Client: What surface does this nanobody cover on its target, the selenoprotein W-related protein from Actinomadura?

Target: MSASSARRVDAFKSELEKAFPPWRIVVTDRCRWWALRGPMPPERINEVDTVEADTPEQLRDKLEELAAVAS

Starting nanobody: QVQLQESGGGSVQAGGSLKLSCAASGRNVSTYTMGWFRQAPGQDREFVATINSRGDTYYADSVKGRFTISRDNAKNTGYLQMNSLKPEDTAVYYCAASLGTYVRGSKAYQYWGQGTQVTVSS

Predicted structure:
Amino acid sequence: MSASSARRVDAFKSELEKAFPPWRIVVTDRCRWWALRGPMPPERINEVDTVEADTPEQLRDKLEELAAVAS
Amino acid sequence: QVQLQESGGGSVQAGGSLKLSCAASGRNVSTYTMGWFRQAPGQDREFVATINSRGDTYYADSVKGRFTISRDNAKNTGYLQMNSLKPEDTAVYYCAASLGTYVRGSKAYQYWGQGTQVTVSS
């Protein structure tokens, strides 16, 4: 990954973490994008705590959609 | 926005087989978890099988060894192959999809199909 690509990745991570505060954003060596939160309290153990996407735009869309359905 | 449409339901004799399909539209669901649930009259909706974006599969004990969940991401479609069917498998089968990768129970699924009837006669 080039230096300019790494800066774009870091900027997108920061943007997503600011937009979705309980979620921590991880980008793997294979350029997969993950959002993680938790550990979940027992009463919320059945809620989604791990989201994966191919791109940061897809990850943003999934997190927005999850927030919109609010369960 | 993901829409799910089941197909492949119907009536079969005990010991028979059916293959259900779940076509997804609106978004590519390759990173989503797909699941199958079923509901018989007067009963709670019951988990059947799930396949996540990593390819991990999980089955209810009542169907393990008889049913196989799979997916074809190029077709944006999930499948449930049901073999050695028993009358107690009679139910409406629902396809579901989750935004999450490691999901537990029906509350983790955000998208649901309309259901397809499976009827297994003695």

Consultant: It covers a helix bearing the target's Lys62, Glu65, Leu66 and Val69, and strands bearing Trp34, Thr50 and Glu52. CDR1 meets the helix, CDR2 meets a strand, and CDR3 spans both. Numbering is sequential along each chain, with no antibody scheme. All structures and outcomes here come from computation, not from an assay.

Client: What does G100E do?

Consultant: The modelled interaction gets far weaker. The binder's Gly100, in CDR3, only grazes the target's Val48 and Thr50, and with glutamate there is no reliable pose. There may be no room for a charged side chain, or the loop may need glycine's flexibility.

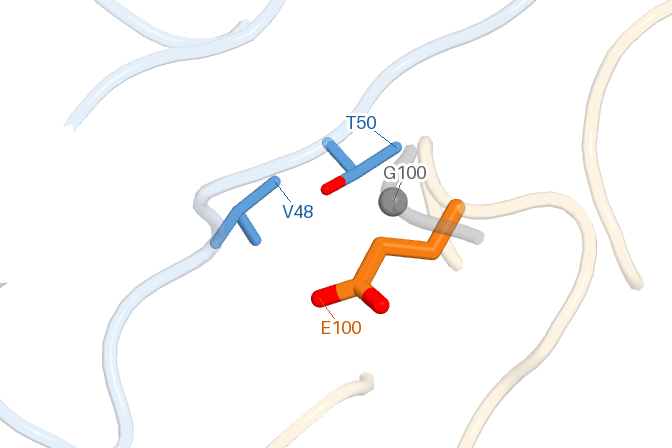
G100E beside the target's Val48 and Thr50, with the old side chain gray, the new one orange and target residues blue. Here and below, any dashes link polar atoms that lie close in one sampled model; the text follows the consensus of the predictions, so the two can differ.

Client: And T31R?

Consultant: It is predicted to be beneficial and becomes the incumbent. Thr31 in CDR1 hydrogen-bonds only to the target's Lys62. Arginine keeps the backbone bond to that residue, lies against it and Asp61, bonds to the Asp61 backbone and forms a salt bridge with Glu65. Its length and positive charge probably suit this partly acidic helix. Meanwhile, the binder's Tyr32 shifts from Lys62 to Glu65, and its Leu99 loses a backbone bond to Lys62.

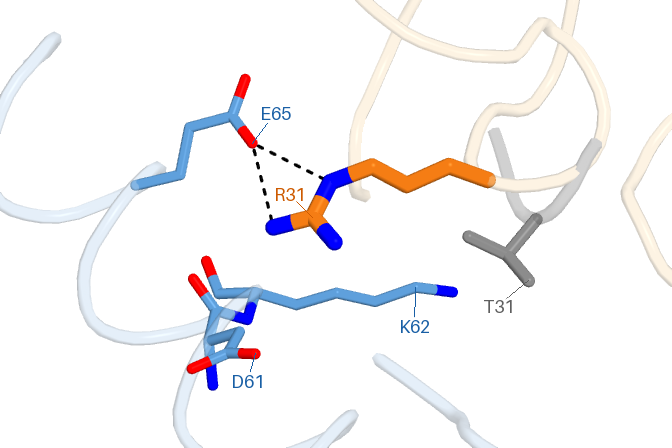
T31R with the target's Asp61, Lys62 and Glu65, the old binder laid onto the new pose.

Client: How does G100A+T101I+Y102K fare on that incumbent?

Consultant: This CDR3 candidate ranks worse. Ala100 rests against the target's Val48, and Ile101 keeps the backbone pairing with Thr50 but loses threonine's hydrogen bond to the Glu52 backbone. Lys102 gives up tyrosine's packing on the target's Trp34 and Thr50. Losing the hydroxyl at 101 or the ring at 102 could matter, though the mutations can't be separated.

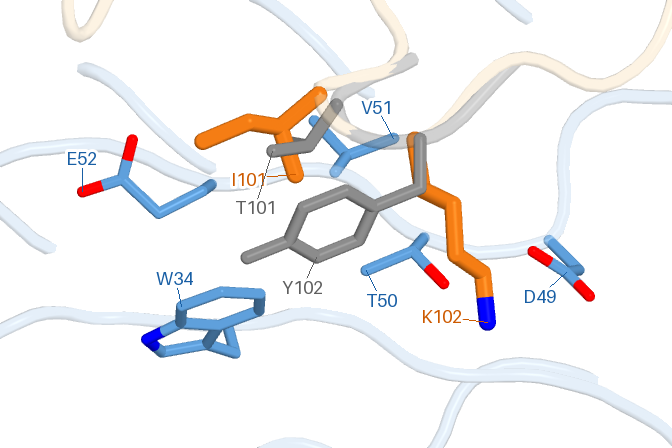
T101I and Y102K near the target's Trp34, Asp49, Thr50, Val51 and Glu52.

Client: What about R27L?

Consultant: That is expected to be a weaker binder. Arg27 in CDR1 forms a salt bridge with the target's Glu65, whereas leucine finds no lasting partner. The binder's Arg31 also loses contacts with Asp61 and Lys62, so the charge at 27 may help seat the whole loop.

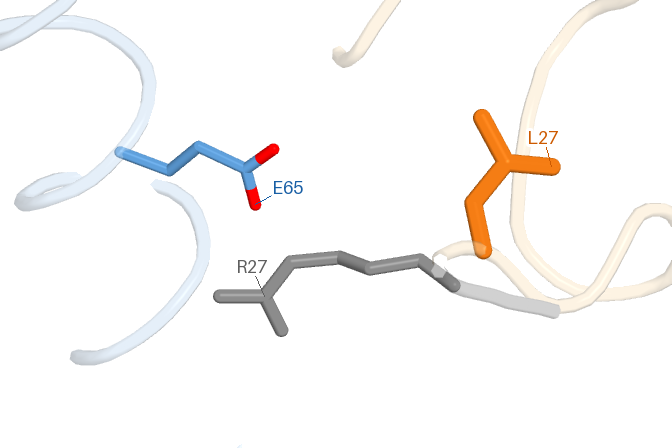
R27L beside the target's Glu65.

Client: What is the effect of Y102F?

Consultant: It is predicted to be neutral, so the incumbent stays. Phenylalanine sits against the target's Trp34 and Thr50 just as tyrosine does. This suggests the ring supplies the CDR3 contact here and the hydroxyl is dispensable.

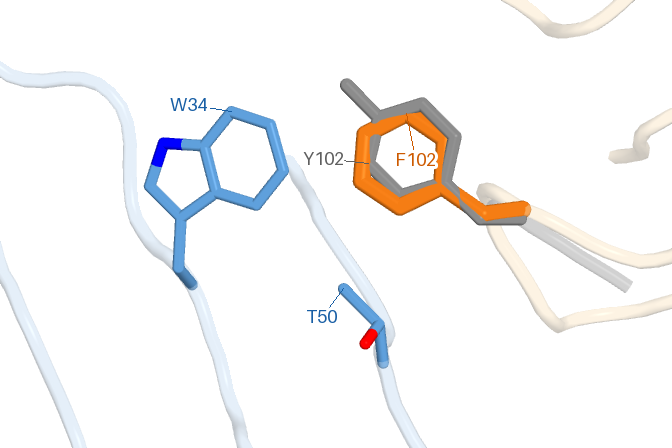
Y102F with the target's Trp34 and Thr50.

Client: And R27K+Y32N+L99F?

Consultant: The predicted effect is negative. Lys27 keeps the charge but not the salt bridge to the target's Glu65, and Asn32 trades tyrosine's Glu65 contacts for a hydrogen bond to Lys62. Phe99 covers the same helix residues as leucine: Lys62, Glu65 and Leu66. The binder's Asn28 and Ser30 gain contacts while its Arg31 loses some, so CDR1 seems to settle less favorably, with no single mutation clearly responsible.

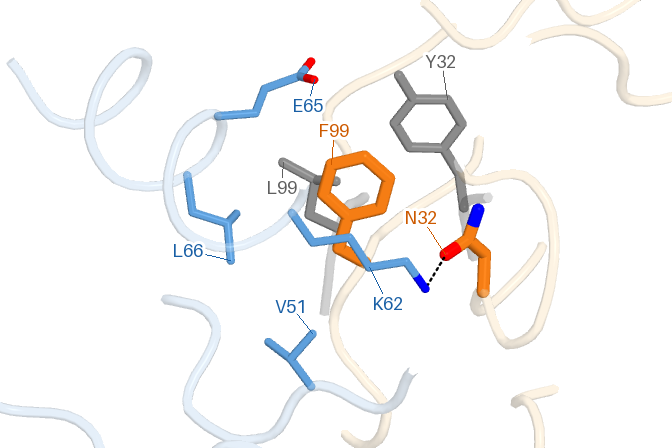
L99F and Y32N near the target's Val51, Lys62, Glu65 and Leu66.

Client: Where does R31W+Y32G+L99H land?

Consultant: It ranks far worse. Trp31 merely brushes the target's Lys62, without arginine's salt bridge, and Gly32 has no side chain to offer Glu65. His99 keeps leucine's packing and adds a hydrogen bond to Glu65. That apparently cannot offset the CDR1 losses, though histidine may carry its own cost.

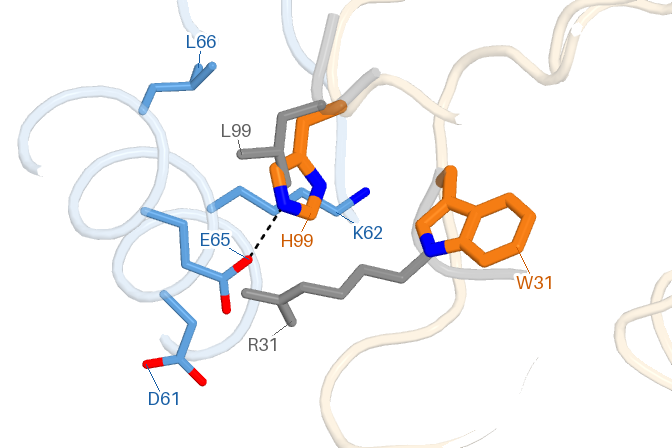
L99H and R31W with the target's Asp61, Lys62, Glu65 and Leu66.

Client: How about R31T+T101G+Q110L?

Consultant: The modelled interaction gets much weaker, and no dependable pose emerges. In the incumbent, Arg31 pairs with the target's Glu65, Thr101 lies on Trp34 and the Thr50 strand, and Gln110 in CDR3 touches Leu66 and Val69. Disturbing helix and strand contacts together may leave too little to hold the binder.

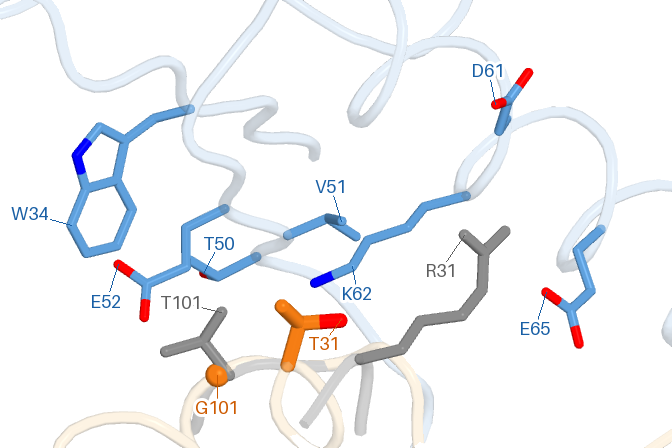
R31T and T101G with the target's Trp34, Thr50, Glu52, Asp61, Lys62 and Glu65.

Client: What happens with Y111L?

Consultant: It is predicted to be strongly deleterious. Tyr111 in CDR3 hydrogen-bonds to the target's Glu65 and lies against Glu65 and Val69, and leucine keeps none of this. The binder's Arg31 also loses helix contacts and pairs with the target's Asp54. Tyrosine probably fits because it combines a broad ring with a donor for the carboxylate.

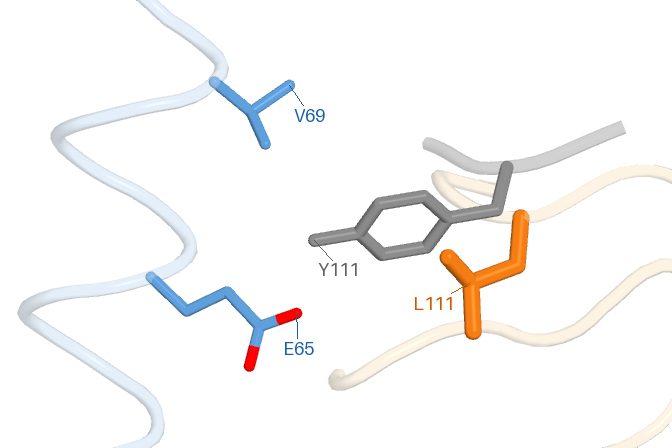
Y111L beside the target's Glu65 and Val69.

Client: And Y32N by itself?

Consultant: This candidate is expected to be a weaker binder. The binder's Tyr32 bonds to and packs against the target's Glu65, while the shorter asparagine makes no stable contact. The binder's Arg31 again loses contacts with Asp61 and Lys62 and pairs with Asp54, so part of the cost may come from CDR1 shifting.

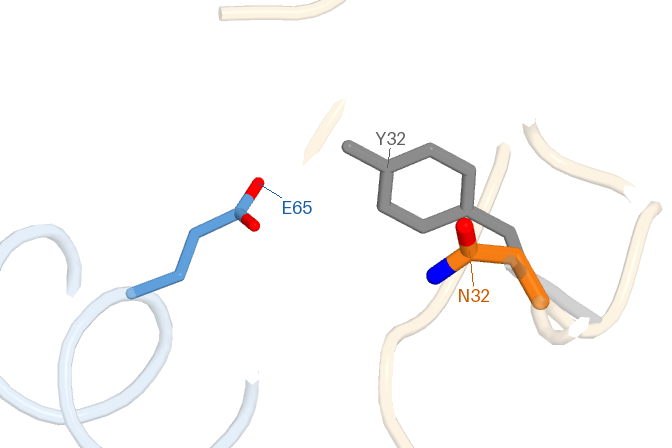
Y32N beside the target's Glu65.

Client: What comes of V29I+M34I+N52E?

Consultant: The modelled interaction gets stronger, and this becomes the incumbent, with Arg31 retained. Positions 29 and 34 in CDR1 and 52 in CDR2 make no lasting target contact before or after. However, the binder's Arg54 leaves the target's Trp34 and forms salt bridges with the target's Glu52 and Asp54, despite lying against the like-charged Arg32. The binder's Ser53 loses its bond to the target's Glu52. The gain may come from repositioning CDR2, but no one mutation can be credited.

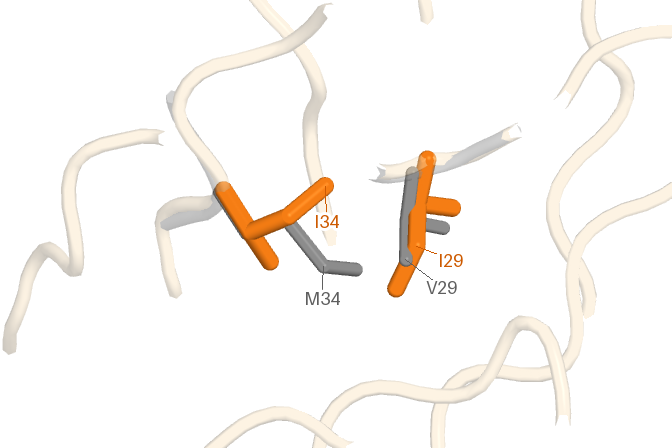
V29I and M34I, with no target residue close enough to be drawn.

Client: How does T101G+Y102L+Q110P compare with this incumbent?

Consultant: It ranks far worse and has no convincing pose. The binder's Thr101 and Tyr102 both lean on the target's Trp34, and its Gln110 on Leu66 and Val69. Glycine removes a side chain, leucine removes a ring and proline restricts the backbone, any of which could unsettle CDR3.

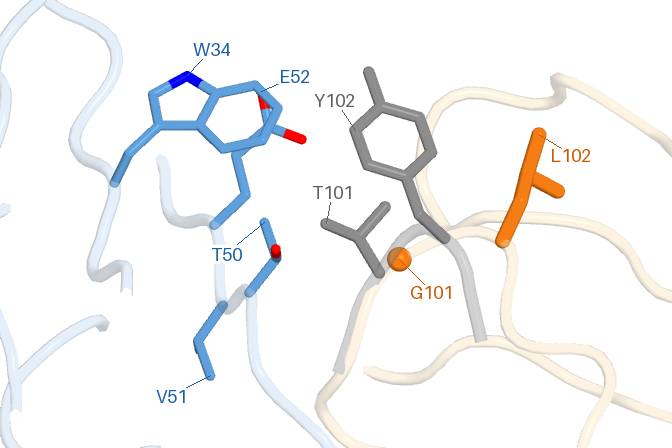
T101G and Y102L near the target's Trp34, Thr50, Val51 and Glu52.

Client: And R31G+Y102R+Q110L?

Consultant: The predicted effect is strongly negative. Gly31 keeps the backbone bond to the target's Lys62 but loses the Glu65 salt bridge, and Arg102 fails to stay on Trp34. Leu110 still touches Leu66 and Val69, although the binder's Tyr111 slips off Val69. The losses at 31 and 102 are plausible causes, but neither is isolated.

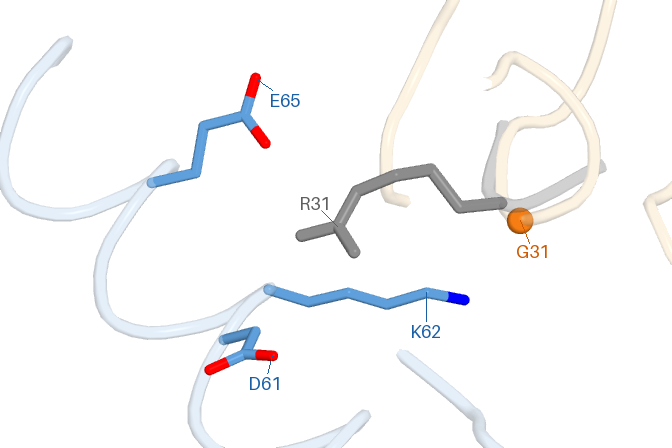
R31G with the target's Asp61, Lys62 and Glu65.

Client: What about R31T+T101G+Y102L?

Consultant: It is expected to be a far weaker binder. Thr31 and Gly101 retain the backbone bonds to the target's Lys62 and Thr50, respectively. But the salt bridge from 31 to Glu65 disappears, and neither Gly101 nor Leu102 packs on Trp34. Backbone bonds seem insufficient without the side-chain contacts around them.

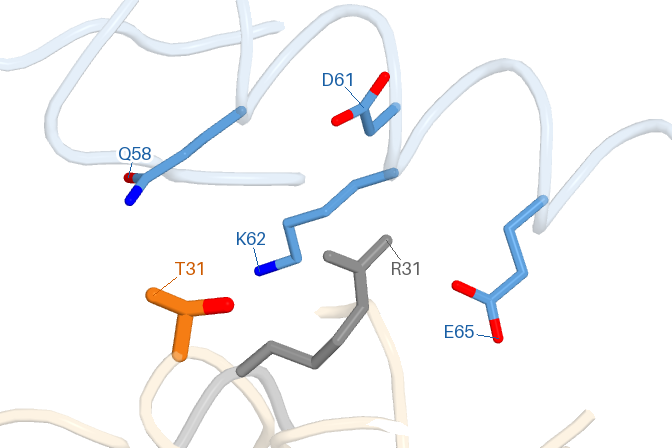
R31T near the target's Gln58, Asp61, Lys62 and Glu65.

Client: How does R31Q+G100N+Y111L do?

Consultant: It is predicted to be highly deleterious, with no trustworthy pose. The mutations remove the arginine and tyrosine that engage the target's Glu65, and add a side chain where Gly100 skims Val48, Thr50 and Val51. Y111L is very costly alone in the earlier incumbent, so this says little about the other mutations.

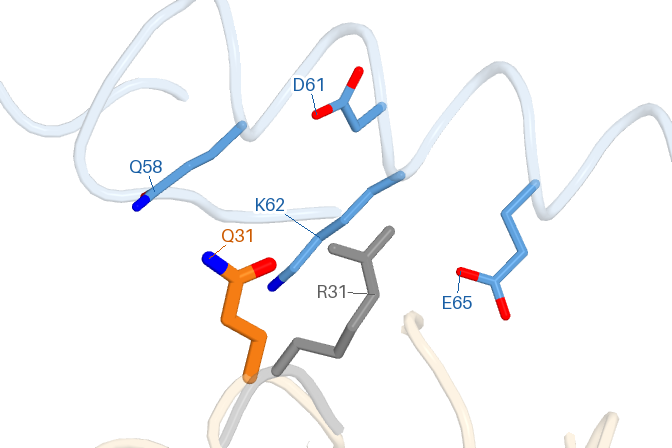
R31Q near the target's Gln58, Asp61, Lys62 and Glu65, the variant laid onto the earlier design's pose.

Client: And I34M+T101G+Q110P?

Consultant: The modelled interaction gets far weaker, leaving the pose uncertain. The binder's position 34 returns to methionine and has no stable target contact to lose. The likelier trouble is in CDR3, where Thr101 packs on the target's Trp34 and Thr50, and Gln110 on Leu66 and Val69. Every candidate so far with T101G fares much worse, though always with other mutations.

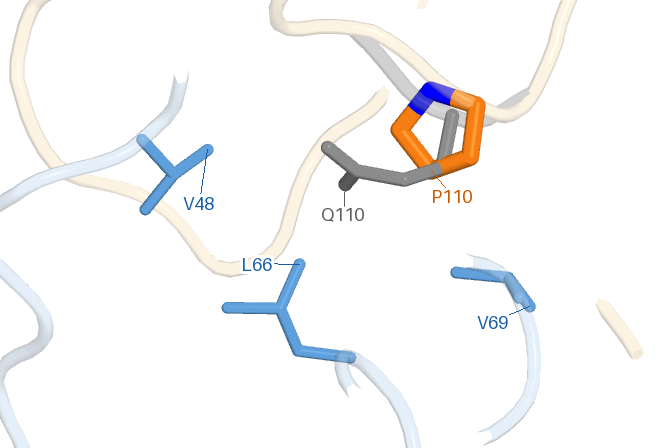
Q110P near the target's Val48, Leu66 and Val69, the variant laid onto the earlier design's pose.

Client: What does Y32Q do?

Consultant: It ranks about the same, and the incumbent stays. Glutamine loses tyrosine's hydrogen bond and packing with the target's Glu65, and the binder's Arg31 loses its salt bridge there too. The contacts don't explain why this is tolerated when asparagine, in the earlier incumbent, is not. They do caution against treating every modelled contact as essential.

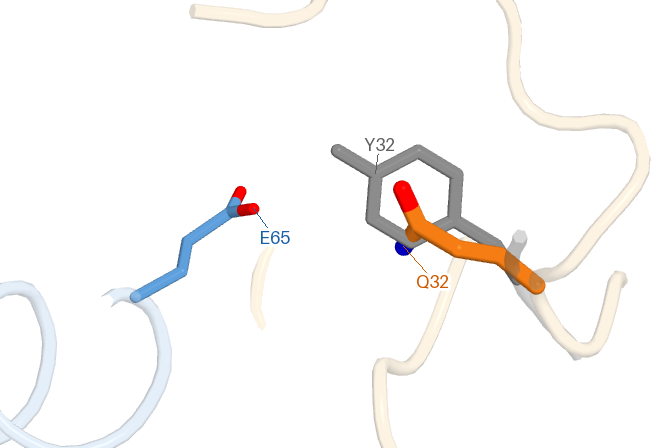
Y32Q beside the target's Glu65.

Client: How about R27Y+L99F+T101K?

Consultant: The predicted effect is heavily negative, and no reliable pose forms. Tyrosine removes the charge with which Arg27 pairs with the target's Glu65, phenylalanine enlarges Leu99 against the helix, and lysine puts a long, charged chain where Thr101 meets Trp34 and Thr50. Their separate effects are unknown.

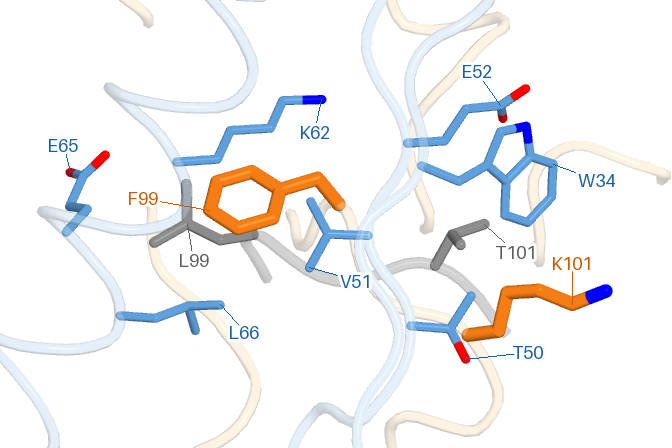
L99F and T101K with the target's Trp34, Thr50, Glu52, Lys62, Glu65 and Leu66.

Client: Which design is best overall?

Consultant: The incumbent carrying V29I+T31R+M34I+N52E. It ranks far better than the start, with moderate confidence in its predicted interface.

Final nanobody: QVQLQESGGGSVQAGGSLKLSCAASGRNISRYTIGWFRQAPGQDREFVATIESRGDTYYADSVKGRFTISRDNAKNTGYLQMNSLKPEDTAVYYCAASLGTYVRGSKAYQYWGQGTQVTVSS

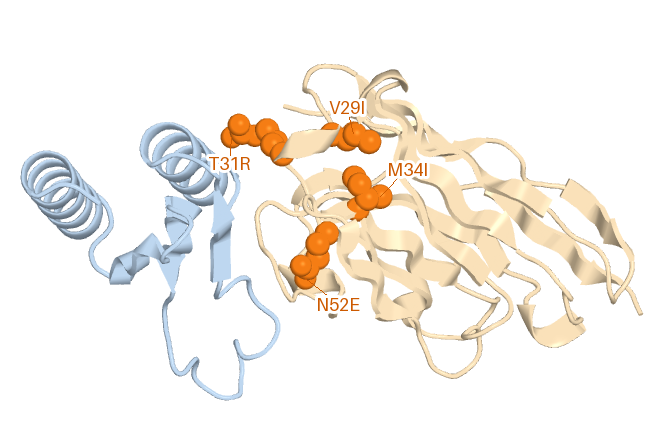
The final complex, with the target pale blue, the binder pale orange and side chains that differ from the start as orange spheres.

Client: So what does this target want from a binder?

Consultant: On the helix, the predictions favor surrounding the target's Glu65 with arginines at binder positions 27 and 31 and a tyrosine at 111. Tyr32 joins them, although glutamine is tolerated there. Leu99 and Gln110 cover the helix around Leu66 and Val69, but neither is mutated alone, so their requirements are less certain.

On the strands, they favor glycine at 100, threonine at 101 pairing with the target's Thr50, and an aromatic ring at 102 against Trp34. They also favor Ile29, Ile34 and Glu52 together in the binder, possibly because its Arg54 then reaches the target's Glu52 and Asp54. The binder's Lys107 and Ala108 meet the target's Asn46, but their importance is untested.

The predictions argue against glutamate at 100, leucine at 27 or 111, asparagine at 32, and combinations that strip side-chain contacts from the helix and strands at once.